Reading an antibody interface with a Nocardia SnoaL-like protein

Our target is a SnoaL-like protein from Nocardia: MGQQHMSKTSEVDEIAAASMAVVDRHIAAMSTRDIDTIAADYSEDTVIITTLAPEPLIGKAAMKAFLATLMAAGAQELDTAAAPTFTRKEAVGEYVYLAFDLGNGRTATETYHIENDRVVFETATF

Our starting binder is an antibody Fv: VH: QVQLVQSGAEVKKPGASVKVSCKASGYTDIAYDVNWMRQAPGQGLEWMGWILRVSEMTTYADKFQGRVTFTLDTSISTAYMELSRLRSDDTAVYYCARLDLNVGEPFSEYWGQGTLVTVSS VL: DVVMTQSPLSLPVTLGQPASISCRSSQSLIVAEGISALHWYLQKPGQSPQLLIYLASNRASGVPDRFSGSGSGTDFTLKISRVEAEDVGVYYCMQVKYAPLTFGQGTKLEIK

Folding the sequences together gives this model.
Amino acid sequence: MGQQHMSKTSEVDEIAAASMAVVDRHIAAMSTRDIDTIAADYSEDTVIITTLAPEPLIGKAAMKAFLATLMAAGAQELDTAAAPTFTRKEAVGEYVYLAFDLGNGRTATETYHIENDRVVFETATF
Amino acid sequence: QVQLVQSGAEVKKPGASVKVSCKASGYTDIAYDVNWMRQAPGQGLEWMGWILRVSEMTTYADKFQGRVTFTLDTSISTAYMELSRLRSDDTAVYYCARLDLNVGEPFSEYWGQGTLVTVSS
Amino acid sequence: DVVMTQSPLSLPVTLGQPASISCRSSQSLIVAEGISALHWYLQKPGQSPQLLIYLASNRASGVPDRFSGSGSGTDFTLKISRVEAEDVGVYYCMQVKYAPLTFGQGTKLEIK
């Protein structure tokens, strides 16, 4: 009775919660500074479009190569300096939106599309 | 190809500030970060921090936090390091370095020629 | 902070002989299978440092093949198969996994 009336709301909330759980896991994985751990949250055919890279990153292999480049440079968005200052952290179905203050008057945004417990598309602006 | 040219040597008194420039030439869109290091006379290398080109986020080593500021002026391909409240133990050669991010090539890293800052009364 | 420890600190070598420099980190530098976030630099007398080896084992652009890097995790080695006069200087290892980025103390290589 109450289950049927709440079913649509519960299903939407469950999908959004599952999507957010993937992103939360990914945020935690970034602090490990282990490329294989970080990449485990992404699908094999993921696409990432970020202002940190000159071209779209197509596929998990391209993403791992890019992360290795960032770590070789020693300067990385994987540093957790910005994580505690989220100004928006929202999920709508399979989509997760993050906005956070960089501490220098700039705002970064990230949007994730989650399918089958994995990131299949990400866009990030810094 | 890419060259990093730093400003010239400086002599400062204790309590003053110094601002070192690091200008990239040959290519305007290189490396997305600038690292700053220093080396006291006869000593090893010490990392001071970095600034990301894209976001301009900074990270400072704890011992410099509160005294150092990194900035970028992308219109002239120049990074700056300003160190305030100078002490005699800040006497060192200061270096900027930038990584070349050409994917698929062996990495290149470019260092400026160094800027000697002498702090004496 | 990750402490980087080099050995030896002074390395006199006869021209044409091999040289080996050890670097140890207080924490693992592994960032992926087969990838450790450790660089080697040479500072020749009167010059800025130059990158020799990145990510433990990859030669930087223009570095002669007599230089090689090996190791993983916490223990790393730089080898020079045949020391030449131009190899004189101070060698540094640097970890780039954790901020603050940290250098070893340096190894001064000299021709005896």

At the starting site, CDR-H2 meets the target's Asn104 and Arg106, CDR-L1 lies along Ile35 and Asp36, and both chains converge on a helix at Ala72. Binder residues carry the label VH or VL, unlabelled residues are the target's, and numbering runs sequentially along each chain. Every structure and binding outcome here is computed, and none is measured. We compare each candidate with the parent sequence, the best design so far.

1. We begin with lysine in place of VH Glu56 and tryptophan in place of VL Val31. The glutamate forms a salt bridge with Arg106 and a backbone hydrogen bond with Asn104; the valine pairs backbones with Ile35 and touches Met71. Predicted binding, given these mutations, drops sharply. No reliable pose emerges, so charge repulsion and tryptophan's bulk are only suspects.

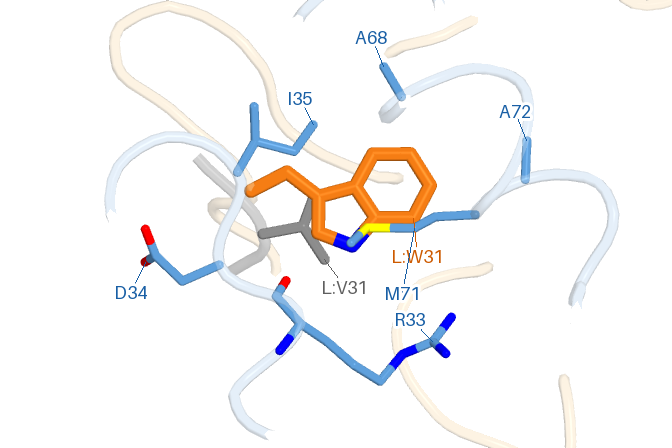
Tryptophan in place of VL Val31 near Ile35 and Met71, with the old side chain gray, the new one orange and target residues blue. Here and below, any dashes link polar atoms that lie close in one sampled model; the discussion ignores those that don't recur across predictions.

2. Next come glycine in place of VH Ser55 and isoleucine in place of VH Met57. The serine makes backbone hydrogen bonds with Asn104 and Arg106 and touches Phe126; the methionine rests on Leu102. The computed result is tighter binding, and this becomes the parent sequence. Glycine keeps both bonds, while isoleucine reaches Leu102 and Phe126. Serine's side chain seems dispensable, though we cannot credit either mutation alone.

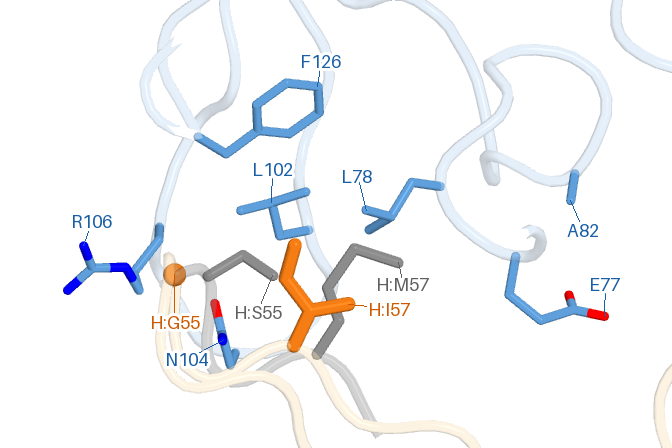
Glycine and isoleucine in place of VH Ser55 and VH Met57, near Leu102, Asn104, Arg106 and Phe126.

3. Now take glutamate in place of VH Gly55, which bonds to Asn104 and Arg106, and serine in place of VH Leu99, which contacts Ala73. For this pair, modelled binding suffers badly. The pose shifts, and glutamate lies against Leu102 without those bonds, while serine still meets Ala73. A long, charged side chain may not fit this part of CDR-H2.

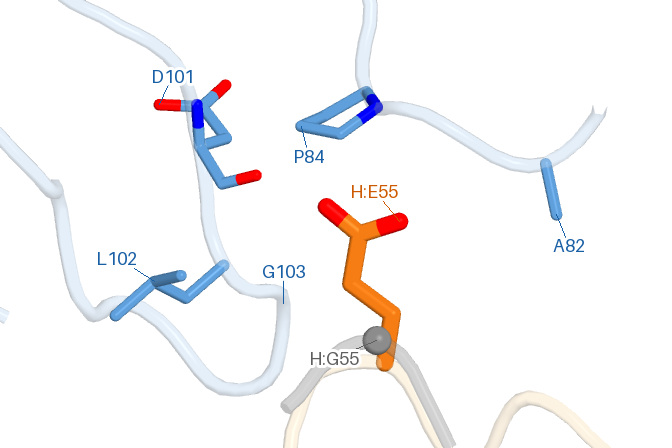
Glutamate in place of VH Gly55 near Asp101 and Leu102, with the old binder laid onto the new pose.

4. This candidate has valine in place of VH Asp33, a CDR-H1 residue that only grazes Ala73. According to the structural model, the mutation increases binding, so we carry it forward. Valine settles against Ala73, and VH Ala31 gains contact with Leu52. Alanine's methyl group probably prefers a nonpolar neighbor to a carboxylate, which is costly to take out of water.

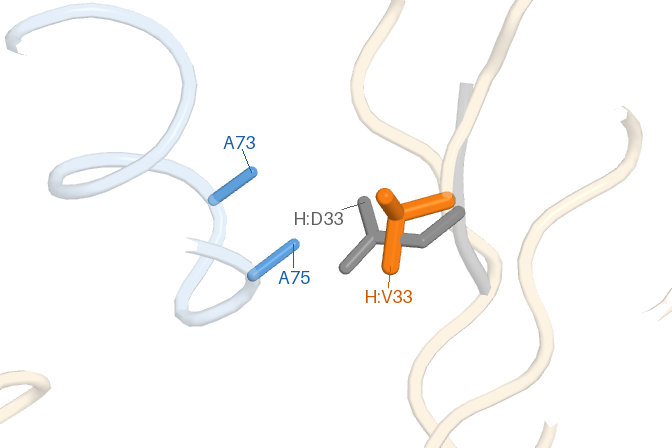
Valine in place of VH Asp33, near Ala73 and Ala75.

5. Consider threonine in place of VH Phe107 and valine in place of VL Leu55. Both original residues press against Ala72, and the phenylalanine also covers Thr69. Here's my read on the prediction: probably a large loss in affinity. Threonine finds no lasting contact, and valine hardly reaches Ala72. Shortening both side chains likely uncovers the helix.

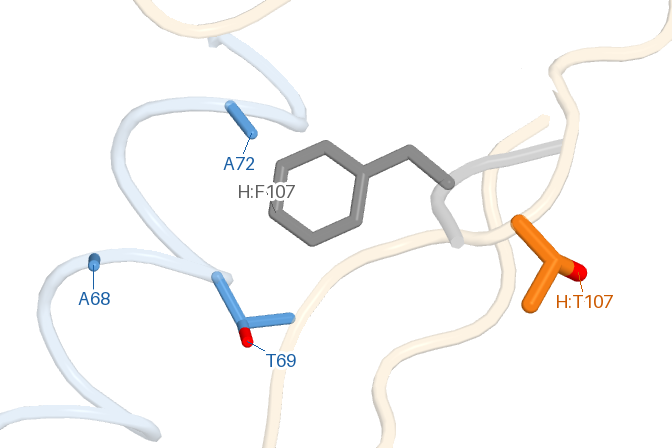
Threonine in place of VH Phe107, with Ala68, Thr69 and Ala72.

6. We turn to tyrosine in place of VH Thr58, which has no stable target contact, and glutamine in place of VH Asn102, which brushes Thr69. Predicted binding stays about level, so the parent sequence stands. Tyrosine skims Gly103 and glutamine skims Thr69, presumably too lightly to matter.

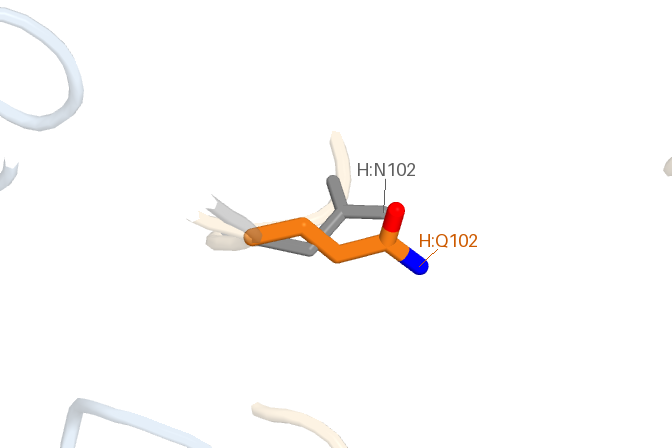
Glutamine in place of VH Asn102, with no target residue close enough to draw.

7. Serine in place of VH Leu99 returns, now with glycine in place of VL Ala32. The leucine contacts Ala73, and the alanine Ile35. The computation gives tighter binding, and both mutations join the parent sequence. Serine keeps the Ala73 contact, while glycine sits lightly beside Ile35. VH Asn35 gains a hydrogen bond to Ala73's backbone, VH Leu101 reaches Phe66, and VH Val103 reaches Pro54. Smaller residues may let neighboring loops settle. This also points to glutamate as the likelier problem in candidate 3.

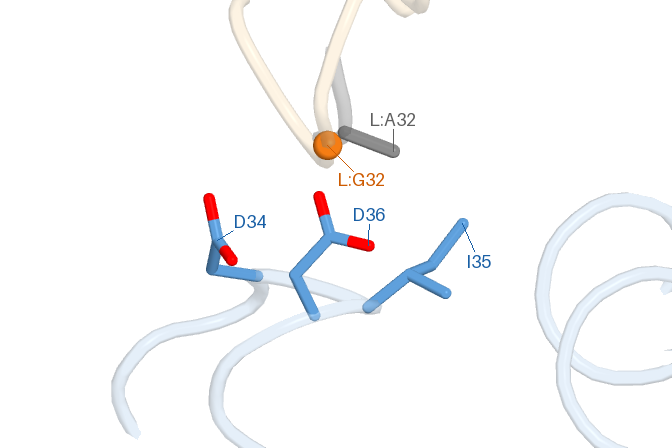
Glycine in place of VL Ala32, near Asp34, Ile35 and Asp36.

8. Here we have tyrosine in place of VH Ala31, which touches Leu52, and methionine in place of VH Asn35, which bonds to Ala73. Expected binding is essentially unaffected, and neither is kept. Tyrosine spreads across Leu52, Ala53 and Pro54, but the hydrogen bond goes, as does VH Val33's contact with Ala73. Gains and losses may cancel.

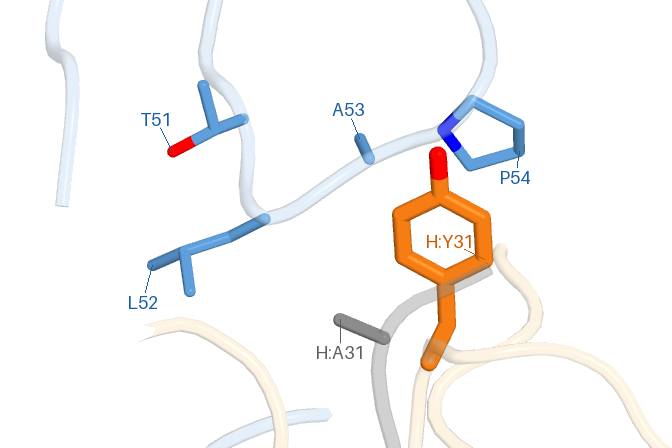
Tyrosine in place of VH Ala31, near Leu52, Ala53 and Pro54.

9. Next are leucine in place of VH Ile57, now against Leu78 and Leu102, and isoleucine in place of VL Val31, which bonds to Ile35 and touches Met71. In the model, this leaves binding much as it was. Leucine retains only Leu102, and VH Glu56 loses its salt bridge; isoleucine keeps valine's contacts and adds packing against Ile35. These similar hydrophobic residues appear to trade about evenly.

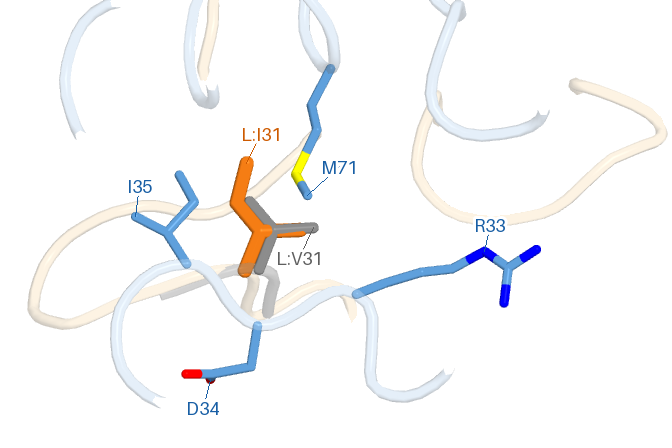
Isoleucine in place of VL Val31, near Ile35 and Met71.

10. In CDR-L3, we try lysine in place of VL Ala99, which lightly touches Gln76 and Glu77. My read on the computation: probably no real difference. Lysine only grazes Glu77, so the opposite charges yield no salt bridge.

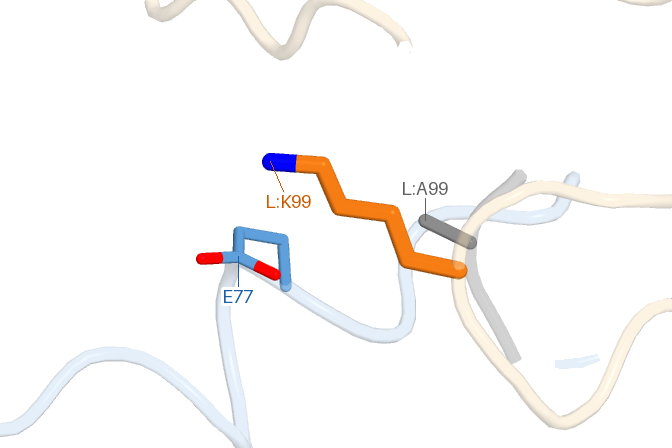
Lysine in place of VL Ala99, near Glu77.

11. Now comes arginine in place of VL Gly32, which skims Asp34, Ile35 and Asp36. Given this mutation, predicted binding drops. Arginine meets Ile35 and forms a salt bridge with Asp36, but also approaches the positive Lys64, and VH contacts with Pro54 and Phe66 disappear. Repulsion and lost packing plausibly outweigh the new bridge.

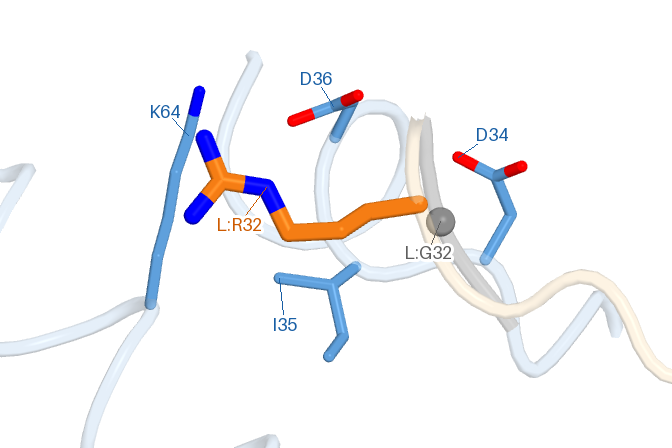
Arginine in place of VL Gly32, near Ile35, Asp36 and Lys64.

12. This candidate carries isoleucine in place of VH Val103, which nestles against Pro54, Leu57 and Phe66. The computed outcome is nearly unaltered binding. Isoleucine keeps Phe66 and exchanges the others for Ala53, Ala65 and Thr69, suggesting that this largely nonpolar patch accommodates either side chain.

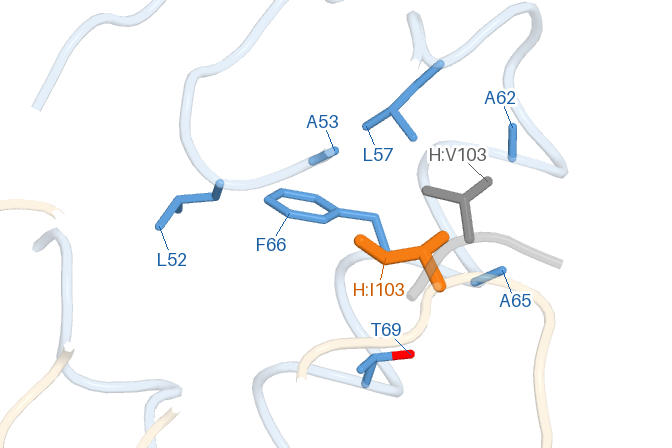
Isoleucine in place of VH Val103, near Ala53, Ala65, Phe66 and Thr69.

13. Take proline in place of VH Asn102 and arginine in place of VL Ala99. The asparagine brushes Pro54, Phe66 and Thr69; the alanine brushes Gln76 and Glu77. As for modelled binding, it is little affected. Proline stays at the fringe of Pro54 and Phe66, and arginine at that of Gly74, Ala75 and Glu77, where they probably contribute little.

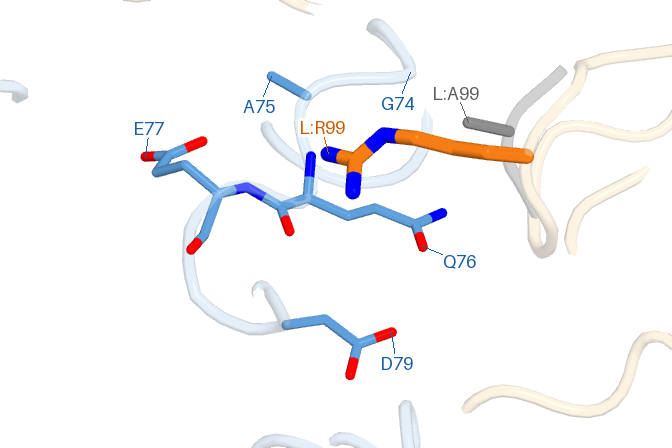
Arginine in place of VL Ala99, near Gly74, Ala75 and Glu77.

14. We move to isoleucine in place of VH Leu101, which lies against Phe66 and Leu70, and aspartate in place of VL Gly34, which has no persistent contact. According to the model, these leave binding about the same. Isoleucine holds both partners and adds Thr69, while aspartate stays unengaged. The preserved hydrophobic contact may be what counts, although VH Glu56's salt bridge is lost.

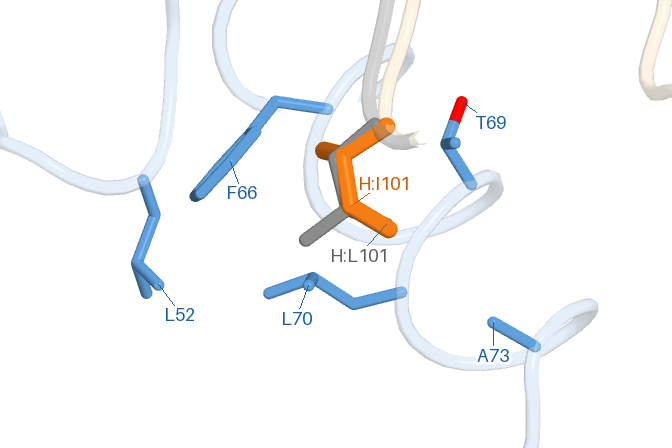
Isoleucine in place of VH Leu101, near Phe66, Thr69 and Leu70.

15. Consider tyrosine in place of VH Asp100, which scarcely reaches Thr69. I read the prediction as probably no real change in affinity. Tyrosine makes the same glancing contact, so its ring apparently finds no surface to cover.

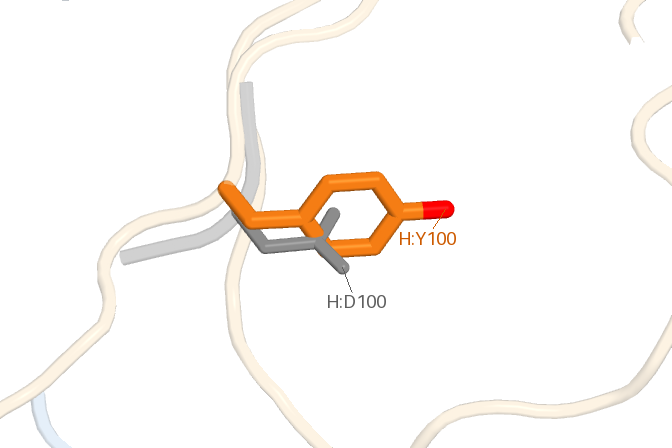
Tyrosine in place of VH Asp100, with no target residue close enough to draw.

16. Here is histidine in place of VL Ala99, at the edge of Gln76 and Glu77. Expected binding stays roughly level. Histidine hydrogen-bonds to Gly74's backbone and to Gln76, and leans on the latter. The contacts don't explain why this brings no gain.

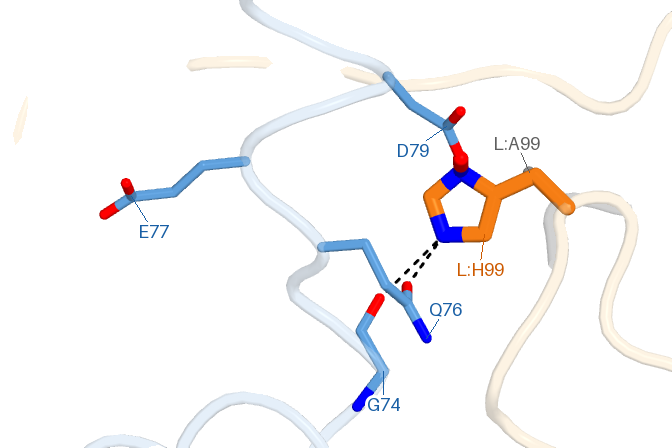
Histidine in place of VL Ala99, near Gly74 and Gln76.

17. Now take asparagine in place of VH Leu101, which contacts Phe66 and Leu70, and methionine in place of VL Leu101, which grazes Gly74 and Gln76. The computation gives weaker binding. Asparagine bonds to Leu52's backbone and keeps Phe66 but loses Leu70, while methionine rests on Gly74. Since isoleucine is tolerated at that VH position, I suspect the polar side chain, though the pair doesn't isolate it.

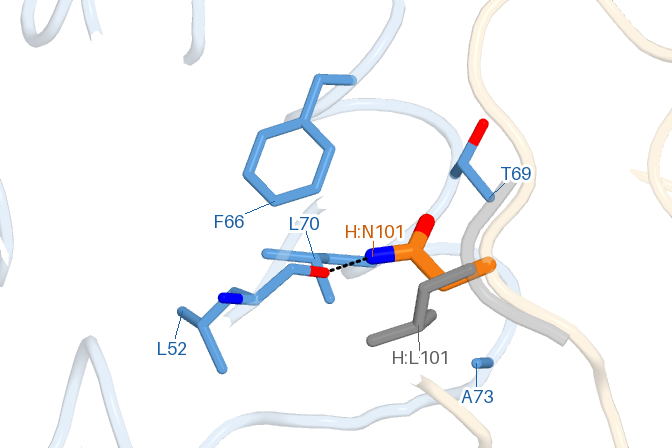
Asparagine in place of VH Leu101, near Leu52, Phe66 and Leu70.

The best design overall is candidate 7: VH: QVQLVQSGAEVKKPGASVKVSCKASGYTDIAYVVNWMRQAPGQGLEWMGWILRVGEITTYADKFQGRVTFTLDTSISTAYMELSRLRSDDTAVYYCARSDLNVGEPFSEYWGQGTLVTVSS VL: DVVMTQSPLSLPVTLGQPASISCRSSQSLIVGEGISALHWYLQKPGQSPQLLIYLASNRASGVPDRFSGSGSGTDFTLKISRVEAEDVGVYYCMQVKYAPLTFGQGTKLEIK

It carries VH Val33, VH Gly55, VH Ile57, VH Ser99 and VL Gly32. It is predicted to bind far better than the start, with a confidently modelled interface.

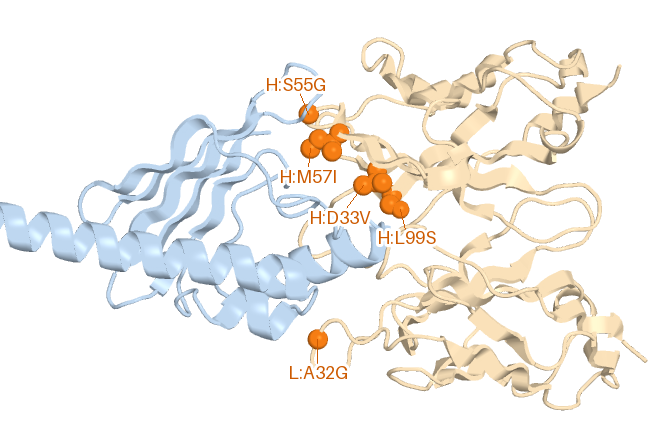
The final complex, with the target pale blue, the binder pale orange and side chains that differ from the start as orange spheres.

So what does this target want? The predictions favor nonpolar cover over its helix: VH Phe107 and VL Leu55 at Ala72, valine at VH 33 beside Ala73, and aliphatic side chains at VH 101 and VH 103 around Phe66. Another aliphatic residue at VH 57 suits Leu102. Hydrogen bonds involving backbone atoms anchor VH Gly55 and VH Glu56 to Asn104, VL Val31 to Ile35, VH Asn35 to Ala73, and VL His39 to Ala72. Small residues are favored at VH 55, VH 99 and VL 32, though each arrives with a partner mutation.

The predictions argue against arginine at VL 32 and against shrinking VH Phe107 and VL Leu55 together. Paired mutations also cast suspicion on glutamate at VH 55, lysine at VH 56, tryptophan at VL 31 and asparagine at VH 101. At the fringe positions VH 100, VH 102 and VL 99, none of the replacements tried brings a clear predicted gain, even with new hydrogen bonds.